Varying a nanobody against a DUF7674 domain-containing protein

The target was a DUF7674 domain-containing protein from Blastopirellula marina: MTLSAAEVIERIEATYPQLSSVLHDEIVEGLTHLQIAEFSRLTQQQIDEHDCDGFQRTCRLFIELWDNAVPAVINALNVSFLEHLVFEDETILRRWAYDGMPERMRVAYEEMQLHNRRIHGQENA

The starting nanobody, numbered sequentially rather than by an antibody scheme, was: EVQLVESGGGLVQAGESLRLSCAASGSSYPIGAAGWYRQPPGKQREGVAAIGGRGNTKYAESVKGRFAISKANAKNTVYLQMNSLRPEDTAVYYCKVYVDFTEYWGQGTQVTVSS

This is the structural model for those sequences.
């Protein structure tokens, strides 16, 4: 069955219960892009802190959601989660996360970064 | 451990302004989402204003156009600018912040608006 926005958020909460309070706060509830941005913020912390097991778990969850969500939520997963991830930084070594990311996610990430470079004339931020 | 320091409350006359501050310390993580809540005398605590991690804001109807929430990430501080204060705004004001996705509450600061 195709997952609704609410069902996607419930799946995220089931995996990361520490997000439940912020995901249902009045400031983001019902706003799928903002809720998925909180999931992206947690994932960036996993990357920055070298939480390999956590990042692997996040990637598995992301693929499950990506394969089964309604189109509006797939768009949010692309632009509010995947596109926001940062793997390049002179002060933090993040190569392990980039190299460990499933190829499907890495290809989509690179396509979005290439598109952004064409539009803005910039390297990945 | 995270600690919140609220300041800026006090006694003012109707029509005047106050600015509340809520500063987080004790964590390397920045404040994400945050909000201000108030408890008027003899009443239940109610939401006043909120700001999300992306900077989106939300206000209670009774304060729209008079109050403004903001966040200074460099200072890890949330503000509530309160303009055109009314006696009905008299309450203990509490900040709520998310740090590392964990909810923390300030101790409360009294705001008293006299006629």
């Amino acid at each position: 069955m195709t997952l609704s926005a609410a069902e996607v958020i419930e799946r995220i909460e089931a995996t990361y219960p520490q997000l439940s309070s912020v995901l249902h706060d009045e400031i983001v509830e019902g706003l799928t892009h903002l809720q998925i941005a909180e999931f992206s913020r947690l994932t960036q912390q996993q990357i920055d802190e070298h939480d390999c097991d956590g990042f692997q778990r996040t990637c598995r969850l992301f693929i499950e959601l990506w394969d089964n969500a309604v189109p509006a939520v797939i768009n949010a997963l692309n632009v509010s989660f995947l596109e926001h991830l940062v793997f390049e930084d002179e002060t933090i070594l993040r190569r392990w996360a980039y190299d460990g990311m499933p190829e499907r996610m890495r290809v989509a990430y690179e396509e979005m970064q290439l598109h952004n470079r064409r539009i803005h004339g910039q390297e990945n931020a | 451990e995270v600690q919140l320091v609220e300041s800026g409350g006090g006694l003012v006359q109707a029509g005047e302004s106050l600015r509340l501050s809520c500063a987080a310390s004790g964590s390397s993580y920045p404040i994400g989402a945050a909000g201000w809540y108030r408890q008027p005398p003899g009443k239940q605590r109610e939401g006043v204003a909120a700001i999300g991690g992306r900077g989106n804001t939300k206000y209670a109807e009774s304060v729209k156009g008079r109050f403004a929430i903001s966040k200074a990430n460099a200072k890890n501080t949330v503000y509530l600018q309160m303009n055109s204060l009314r006696p009905e705004d008299t309450a203990v004001y509490y900040c709520k912040v998310y740090v590392d996705f964990t909810e923390y509450w300030g101790q409360g600061t009294q705001v008293t608006v006299s006629s």

All structures and binding outcomes here were computed, not measured.

The first variant combined I51L, G53L and Y98T. The binder's Ile51 and Gly53 grazed target Ile27 and Glu38, respectively, while its Tyr98, in CDR3, lay against target Ser21, Val22 and Asp25, hydrogen-bonding to the serine and aspartate. Predicted affinity fell far below that of the parent sequence. No reliable binding pose emerged, perhaps because threonine could not cover the surface the ring had, though any of the replacements could have been responsible.

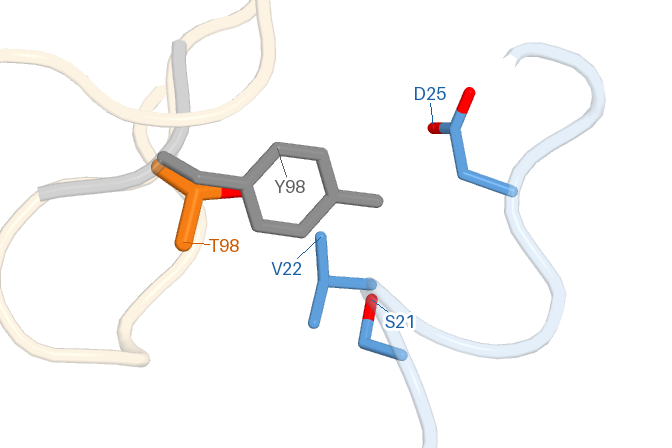
Y98T laid onto the parent's pose, with the old side chain gray, the new one orange, and target Ser21, Val22 and Asp25 blue. Throughout, dashed lines are the polar contacts of just the one model drawn; the discussion ignores those that don't recur across predictions.

G32D and F101L changed a CDR1 glycine that brushed target Arg41 and a CDR3 phenylalanine nestled against target Leu19, Arg41 and Leu42. My read of the prediction was a probable large loss in affinity. The binder could not be placed with confidence. A smaller side chain at 101 or a crowded position 32 might explain that.

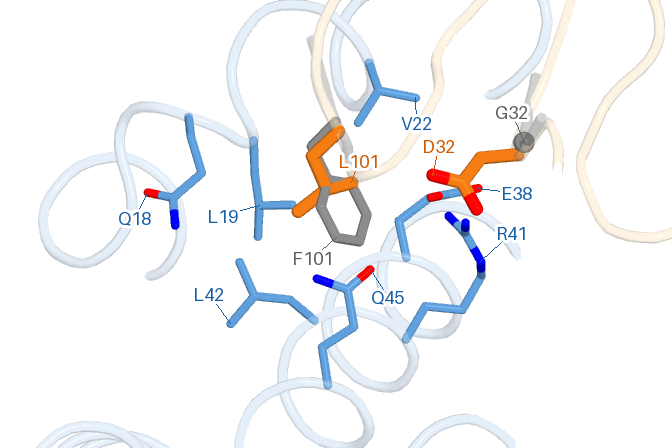
F101L and G32D laid onto the parent's pose, near target Leu19, Arg41 and Leu42.

G53N and Y98R revisited the glycine near target Glu38 and the tyrosine over target Ser21, Val22 and Asp25. Swapping them in was predicted to leave a much weaker binder. There was no dependable pose, so any attraction between arginine and the target's Asp25 apparently could not make up for the changes.

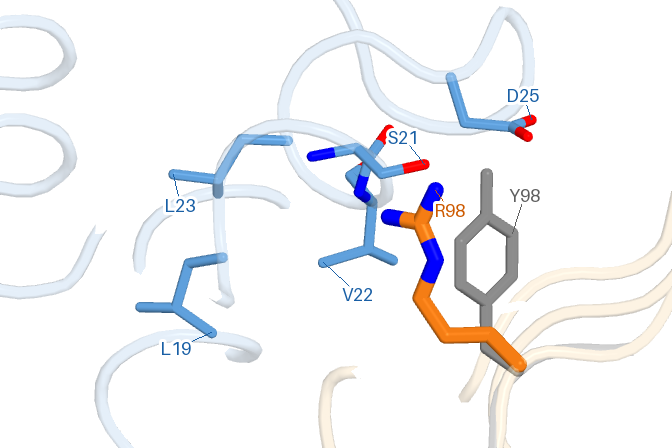
Y98R laid onto the parent's pose, near target Ser21, Val22 and Asp25.

A33P replaced a CDR1 alanine that only just reached target Val22 and Ile27. In predicted binding, the advantage went to the variant, which became the parent sequence. Pro33 pressed against both residues and target Glu38, suggesting that its ring filled spare space. Elsewhere, binder Tyr37 gained a hydrogen bond to target Glu26, and binder Arg54 and Tyr98 gained bonds to the target's backbone.

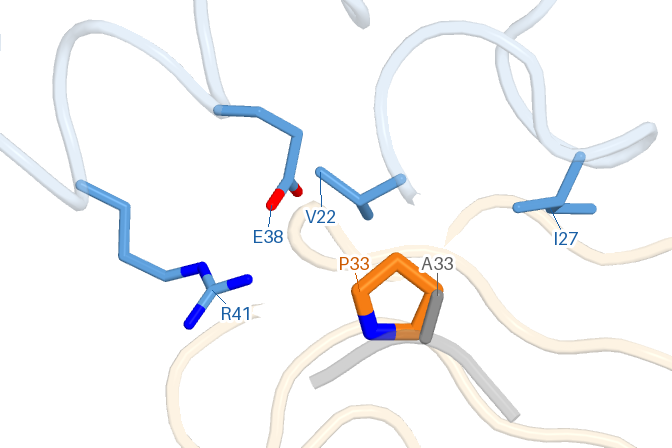
A33P beside target Val22, Ile27 and Glu38.

Next came Y29L with R54K. The binder's Tyr29, in CDR1, rested on target Gln45 and Glu49 and hydrogen-bonded to the latter. Its Arg54, in CDR2, lay against target Ala37 and His84, bonding to His84 and the Ser80 backbone. The pair's modelled affinity trailed the parent's. Lys54 kept the Ala37 and His84 contacts but not the backbone bond, while Leu29 merely grazed Gln45. Either loss could have mattered.

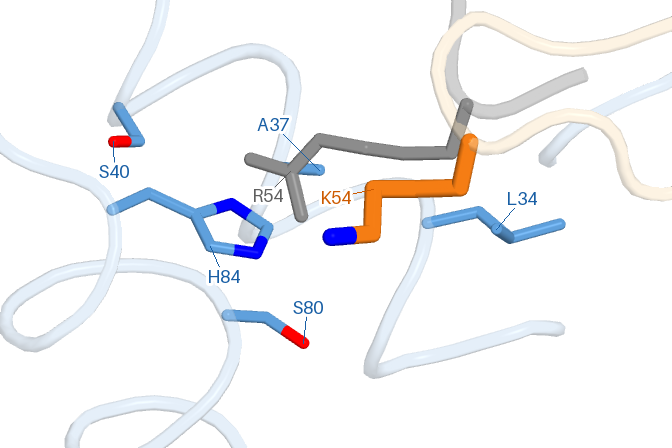
R54K beside target Leu34, Ala37, Ser80 and His84.

Y29M and R54N replaced the same two side chains. I read the prediction as a likely loss in affinity. Binder Met29 reached target Gln45 but not Glu49, and binder Asn54 only skimmed target Leu34, Ala37 and His84. Thinner contact at both sites seemed to outweigh small gains elsewhere.

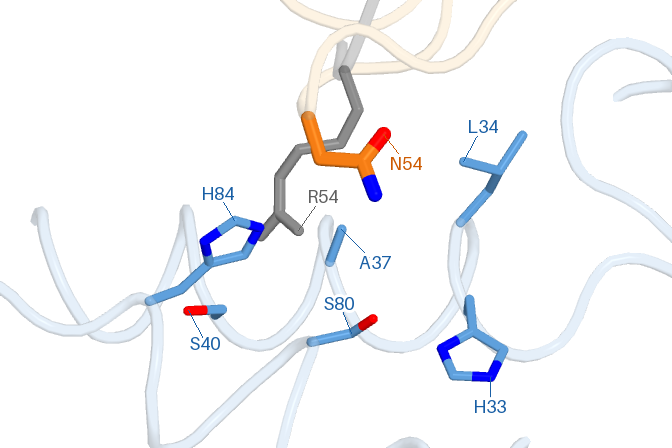
R54N beside target Leu34, Ala37 and His84.

R54W, N56F and Y98N changed the arginine by target His84, a CDR2 asparagine touching target Leu34, and the tyrosine spanning target Ser21, Val22 and Asp25. Together they were expected to weaken binding greatly. Binder Trp54 still met target Ala37 and His84, and binder Phe56 met target Ile27 and Leu34, but Asn98 no longer reached the target's Asp25. Losing the ring at 98 was a plausible cause, though not an isolated one.

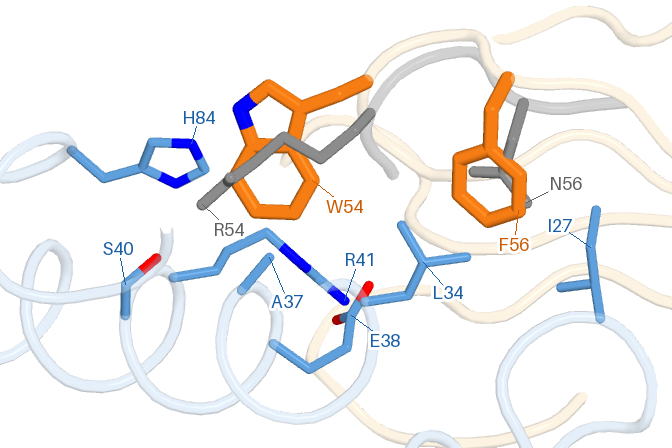
R54W and N56F beside target Ile27, Leu34, Ala37 and His84.

Y98G alone replaced that tyrosine over target Ser21, Val22 and Asp25. The computed comparison favored the parent sequence by a wide margin. With no side chain at 98 there was no convincing pose, implying that this position anchored the interface.

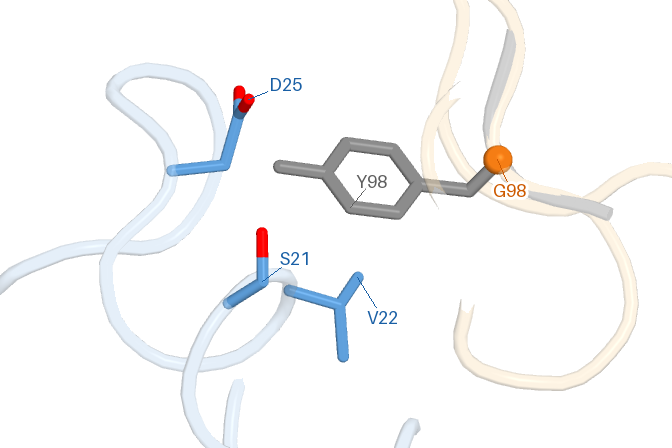
Y98G laid onto the parent's pose, near target Ser21, Val22 and Asp25.

R54Y and Y98F exchanged the arginine bonded to target Ser80 and His84 and the tyrosine bonded to target Ser21 and Asp25. Predicted affinity exceeded the parent's, and both were carried forward. Binder Tyr54 lay against target Ala37, Arg41 and His84, while Phe98 covered the same residues as before without hydrogen bonds. Binder Lys58 also gained a bond to the backbone of target Glu26. Neither replacement could be credited alone, but the ring at 98 appeared to matter more than its hydroxyl.

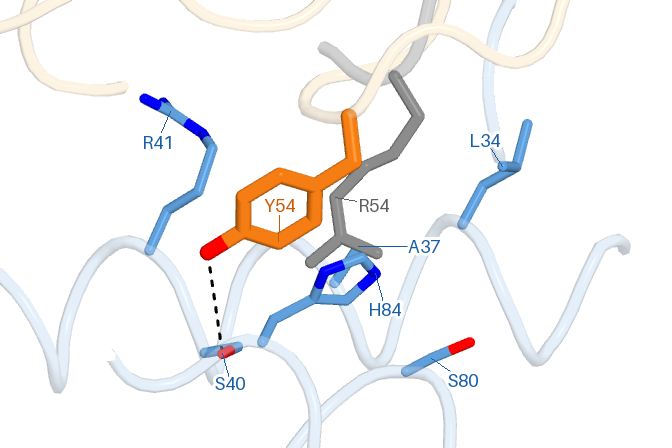
R54Y beside target Ala37, Arg41 and His84.

G52A and K58L, both in CDR2, changed a glycine with no lasting contact and a lysine bonded to the backbone of target Glu26 and Ile27. My read was probably no real difference in predicted affinity, so the parent stayed. Binder Ala52 reached target Leu34, while Leu58 gave up the backbone bonds. A gain and a loss may have cancelled.

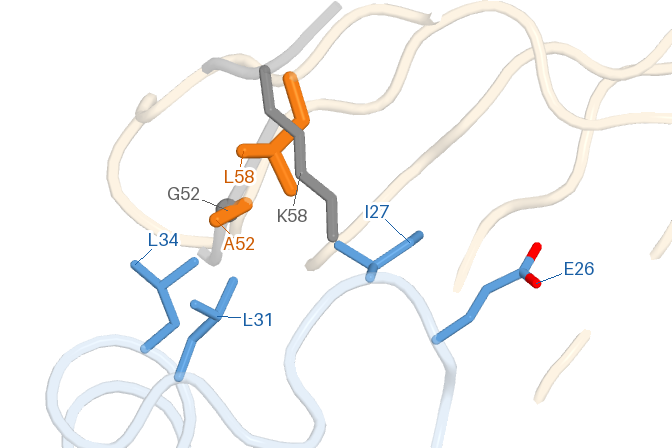
K58L and G52A beside target Glu26, Ile27, Leu31 and Leu34.

E103K reversed the charge of a CDR3 glutamate close to the target's similarly negative Asp25. The swap was predicted to leave a roughly equal binder, and it was not kept. Lys103 formed a salt bridge with that aspartate, so the contacts did not explain the tie. Possibly the cost of pulling charges away from water offset the attraction.

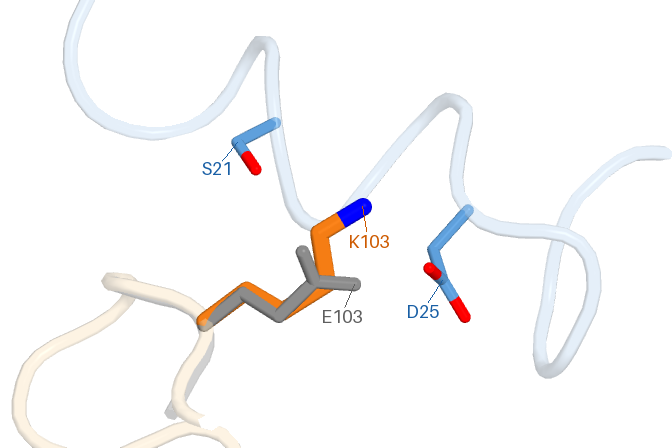
E103K beside target Ser21 and Asp25.

Y29R, G53L and E103L replaced the tyrosine on target Gln45 and Glu49, the glycine skirting target Glu38 and Arg41, and the glutamate near target Asp25. In modelled binding, the parent sequence held a large advantage. Binder Arg29 formed a salt bridge with target Glu49, and Leu103 made no stable contact. Binder Leu53 met target Ala37 and Arg41, but its CDR2 neighbors Tyr54, Asn56 and Lys58 each lost a contact, suggesting that bulk at 53 disturbed the loop.

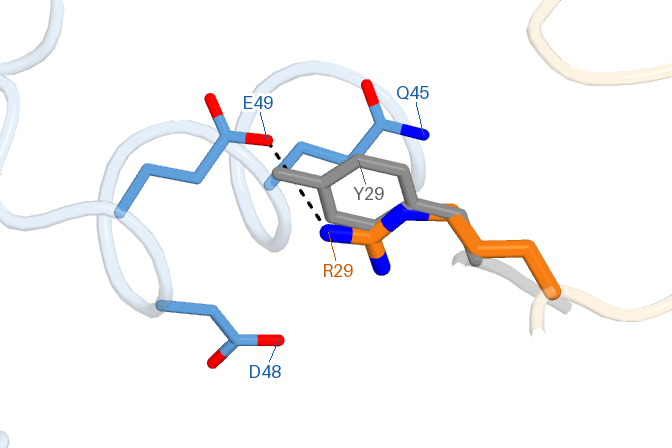
Y29R beside target Gln45, Asp48 and Glu49.

G52A, V99I and E103K changed two residues without persistent target contacts, Gly52 and CDR3's Val99, plus the glutamate near target Asp25. The trio's computed affinity surpassed the parent's, making this the new parent sequence. Binder Ala52 touched target Leu34, binder Lys103 paired with target Asp25, and Ile99 still had no regular partner. Binder Lys58 added a salt bridge to target Glu26, and binder Asp100 a hydrogen bond to target Gln45. Small benefits may have added up, or isoleucine may have subtly reshaped CDR3.

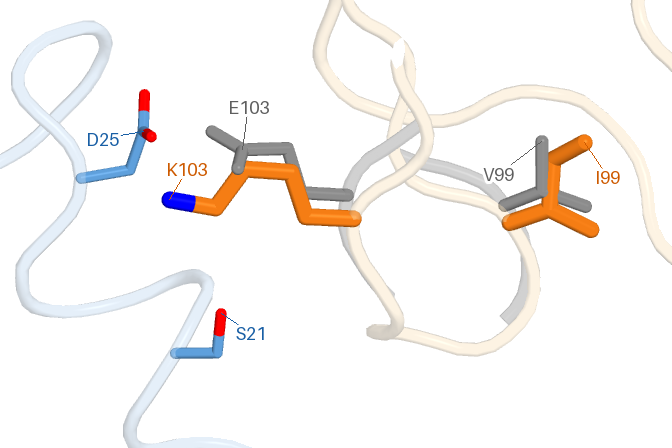
E103K and V99I, with target Ser21 and Asp25.

K96R and F101Q altered a CDR3 lysine salt-bridged to target Asp25 and Glu26 and the phenylalanine against target Leu19, Arg41, Leu42 and Gln45. I took the prediction to mean a probable steep drop in affinity. No trustworthy pose was found. Polar glutamine likely suited the leucine-lined patch poorly, although the arginine could have contributed.

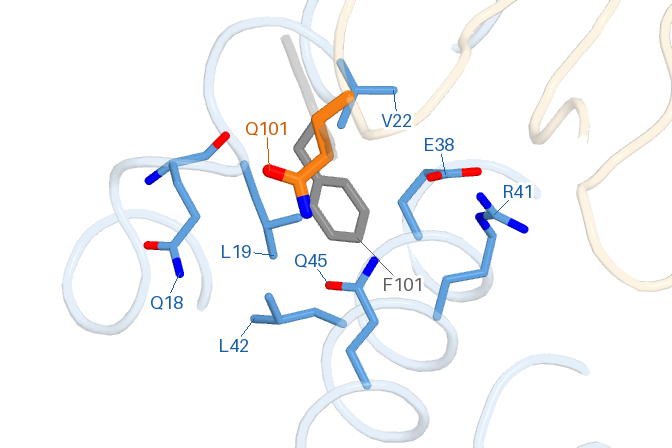
F101Q with target Leu19, Arg41, Leu42 and Gln45.

A52V, G53S and F101R changed the alanine on target Leu34, the glycine near target Glu38 and Arg41, and that same phenylalanine. Swapping them in gave a far weaker predicted binder. Its placement was uncertain, perhaps because of a charge on the hydrophobic patch, crowding in CDR2, or both.

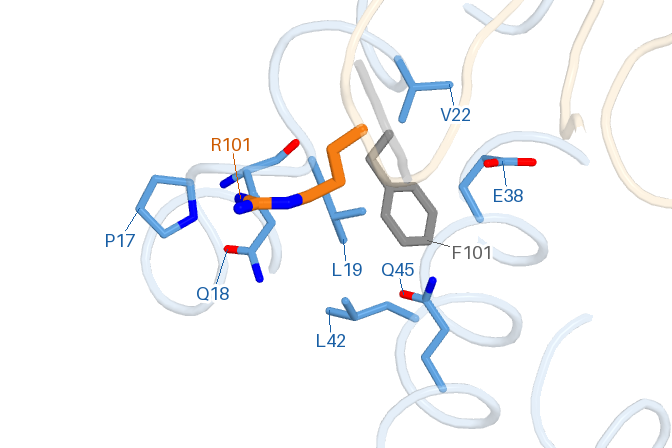
F101R laid onto the parent's pose, near target Leu19, Leu42 and Gln45.

P33I replaced the proline against target Val22, Ile27 and Glu38. Predicted binding was about a tie, and proline stayed. Ile33 kept those contacts and added target Asp25 and Val28, but the binder's Lys58 and Lys103 lost their salt bridges, which may have offset the extra packing.

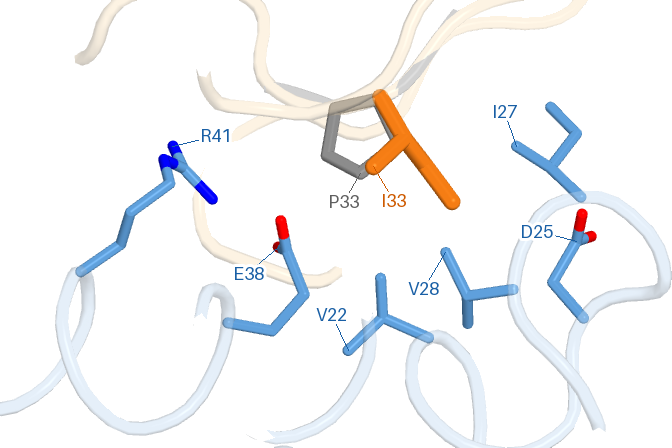
P33I beside target Val22, Asp25, Ile27, Val28 and Glu38.

P33G put glycine at the same spot by target Val22, Ile27 and Glu38. Its expected affinity fell short of the parent's. Gly33 only brushed the target's Ile27, and binder Ala50 and Lys58 lost contacts too, supporting the idea that this space needed filling.

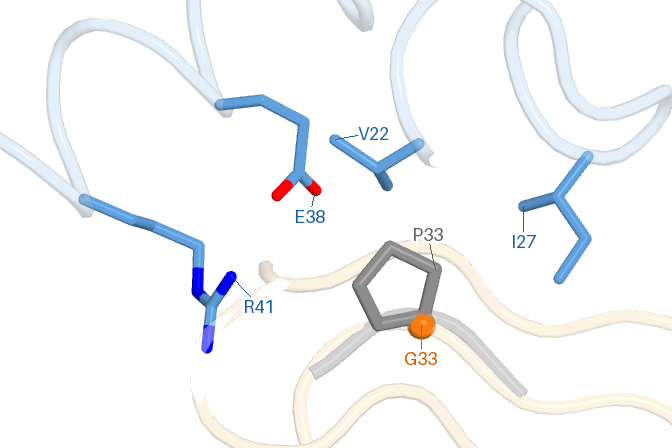
P33G beside target Val22, Ile27 and Glu38.

Y29N and A34Y replaced the tyrosine on target Gln45 and Glu49 and a CDR1 alanine grazing target Ile27. My read of the model was a probable loss in affinity. Asn29 made no sustained contact, and Tyr34 gained nothing over alanine. Binder Tyr54 traded target Arg41 for Ser40 and Ser80. The shorter reach at 29 seemed the likeliest cause.

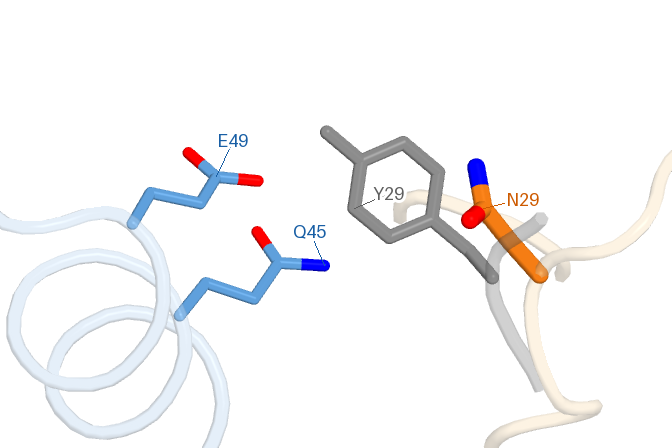
Y29N beside target Gln45 and Glu49.

The best design overall carried A33P, G52A, R54Y, Y98F, V99I and E103K. It had a confidently modelled interface and was predicted to bind far better than the start.

Its sequence was: EVQLVESGGGLVQAGESLRLSCAASGSSYPIGPAGWYRQPPGKQREGVAAIAGYGNTKYAESVKGRFAISKANAKNTVYLQMNSLRPEDTAVYYCKVFIDFTKYWGQGTQVTVSS

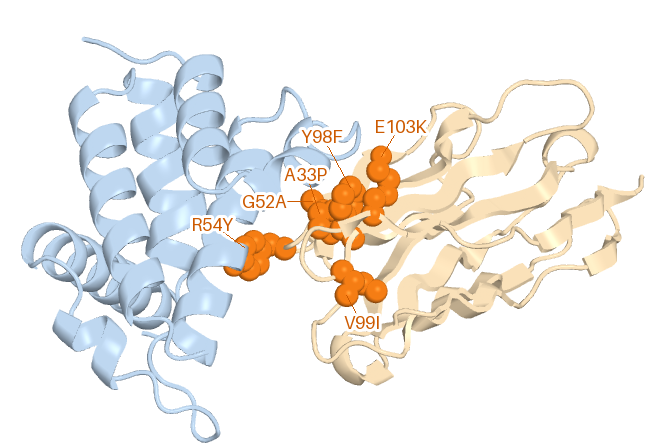
The final complex, with the target pale blue, the binder pale orange and the side chains that differ from the start as orange spheres.

Against this target, the predictions favored aromatic rings at binder positions 98 and 101, the first over target Ser21, Val22 and Asp25 and the second against target Leu19, Arg41, Leu42 and Gln45. They also favored tyrosines at 29, reaching target Glu49, and at 54, against target Ala37, Arg41 and His84, although 29, 54 and 101 were never changed alone. Position 33 did best with nonpolar proline or isoleucine beside target Val22 and Ile27. Around these, the best design set a small alanine at 52 against target Leu34 and lysines at 58, 96 and 103 against the acidic target pair Asp25 and Glu26, though one extra salt bridge alone brought no clear gain. The predictions argued against glycine at 33, against giving up the rings at 29, 98 or 101 and, on the evidence of combined replacements only, against enlarging the binder's Gly53.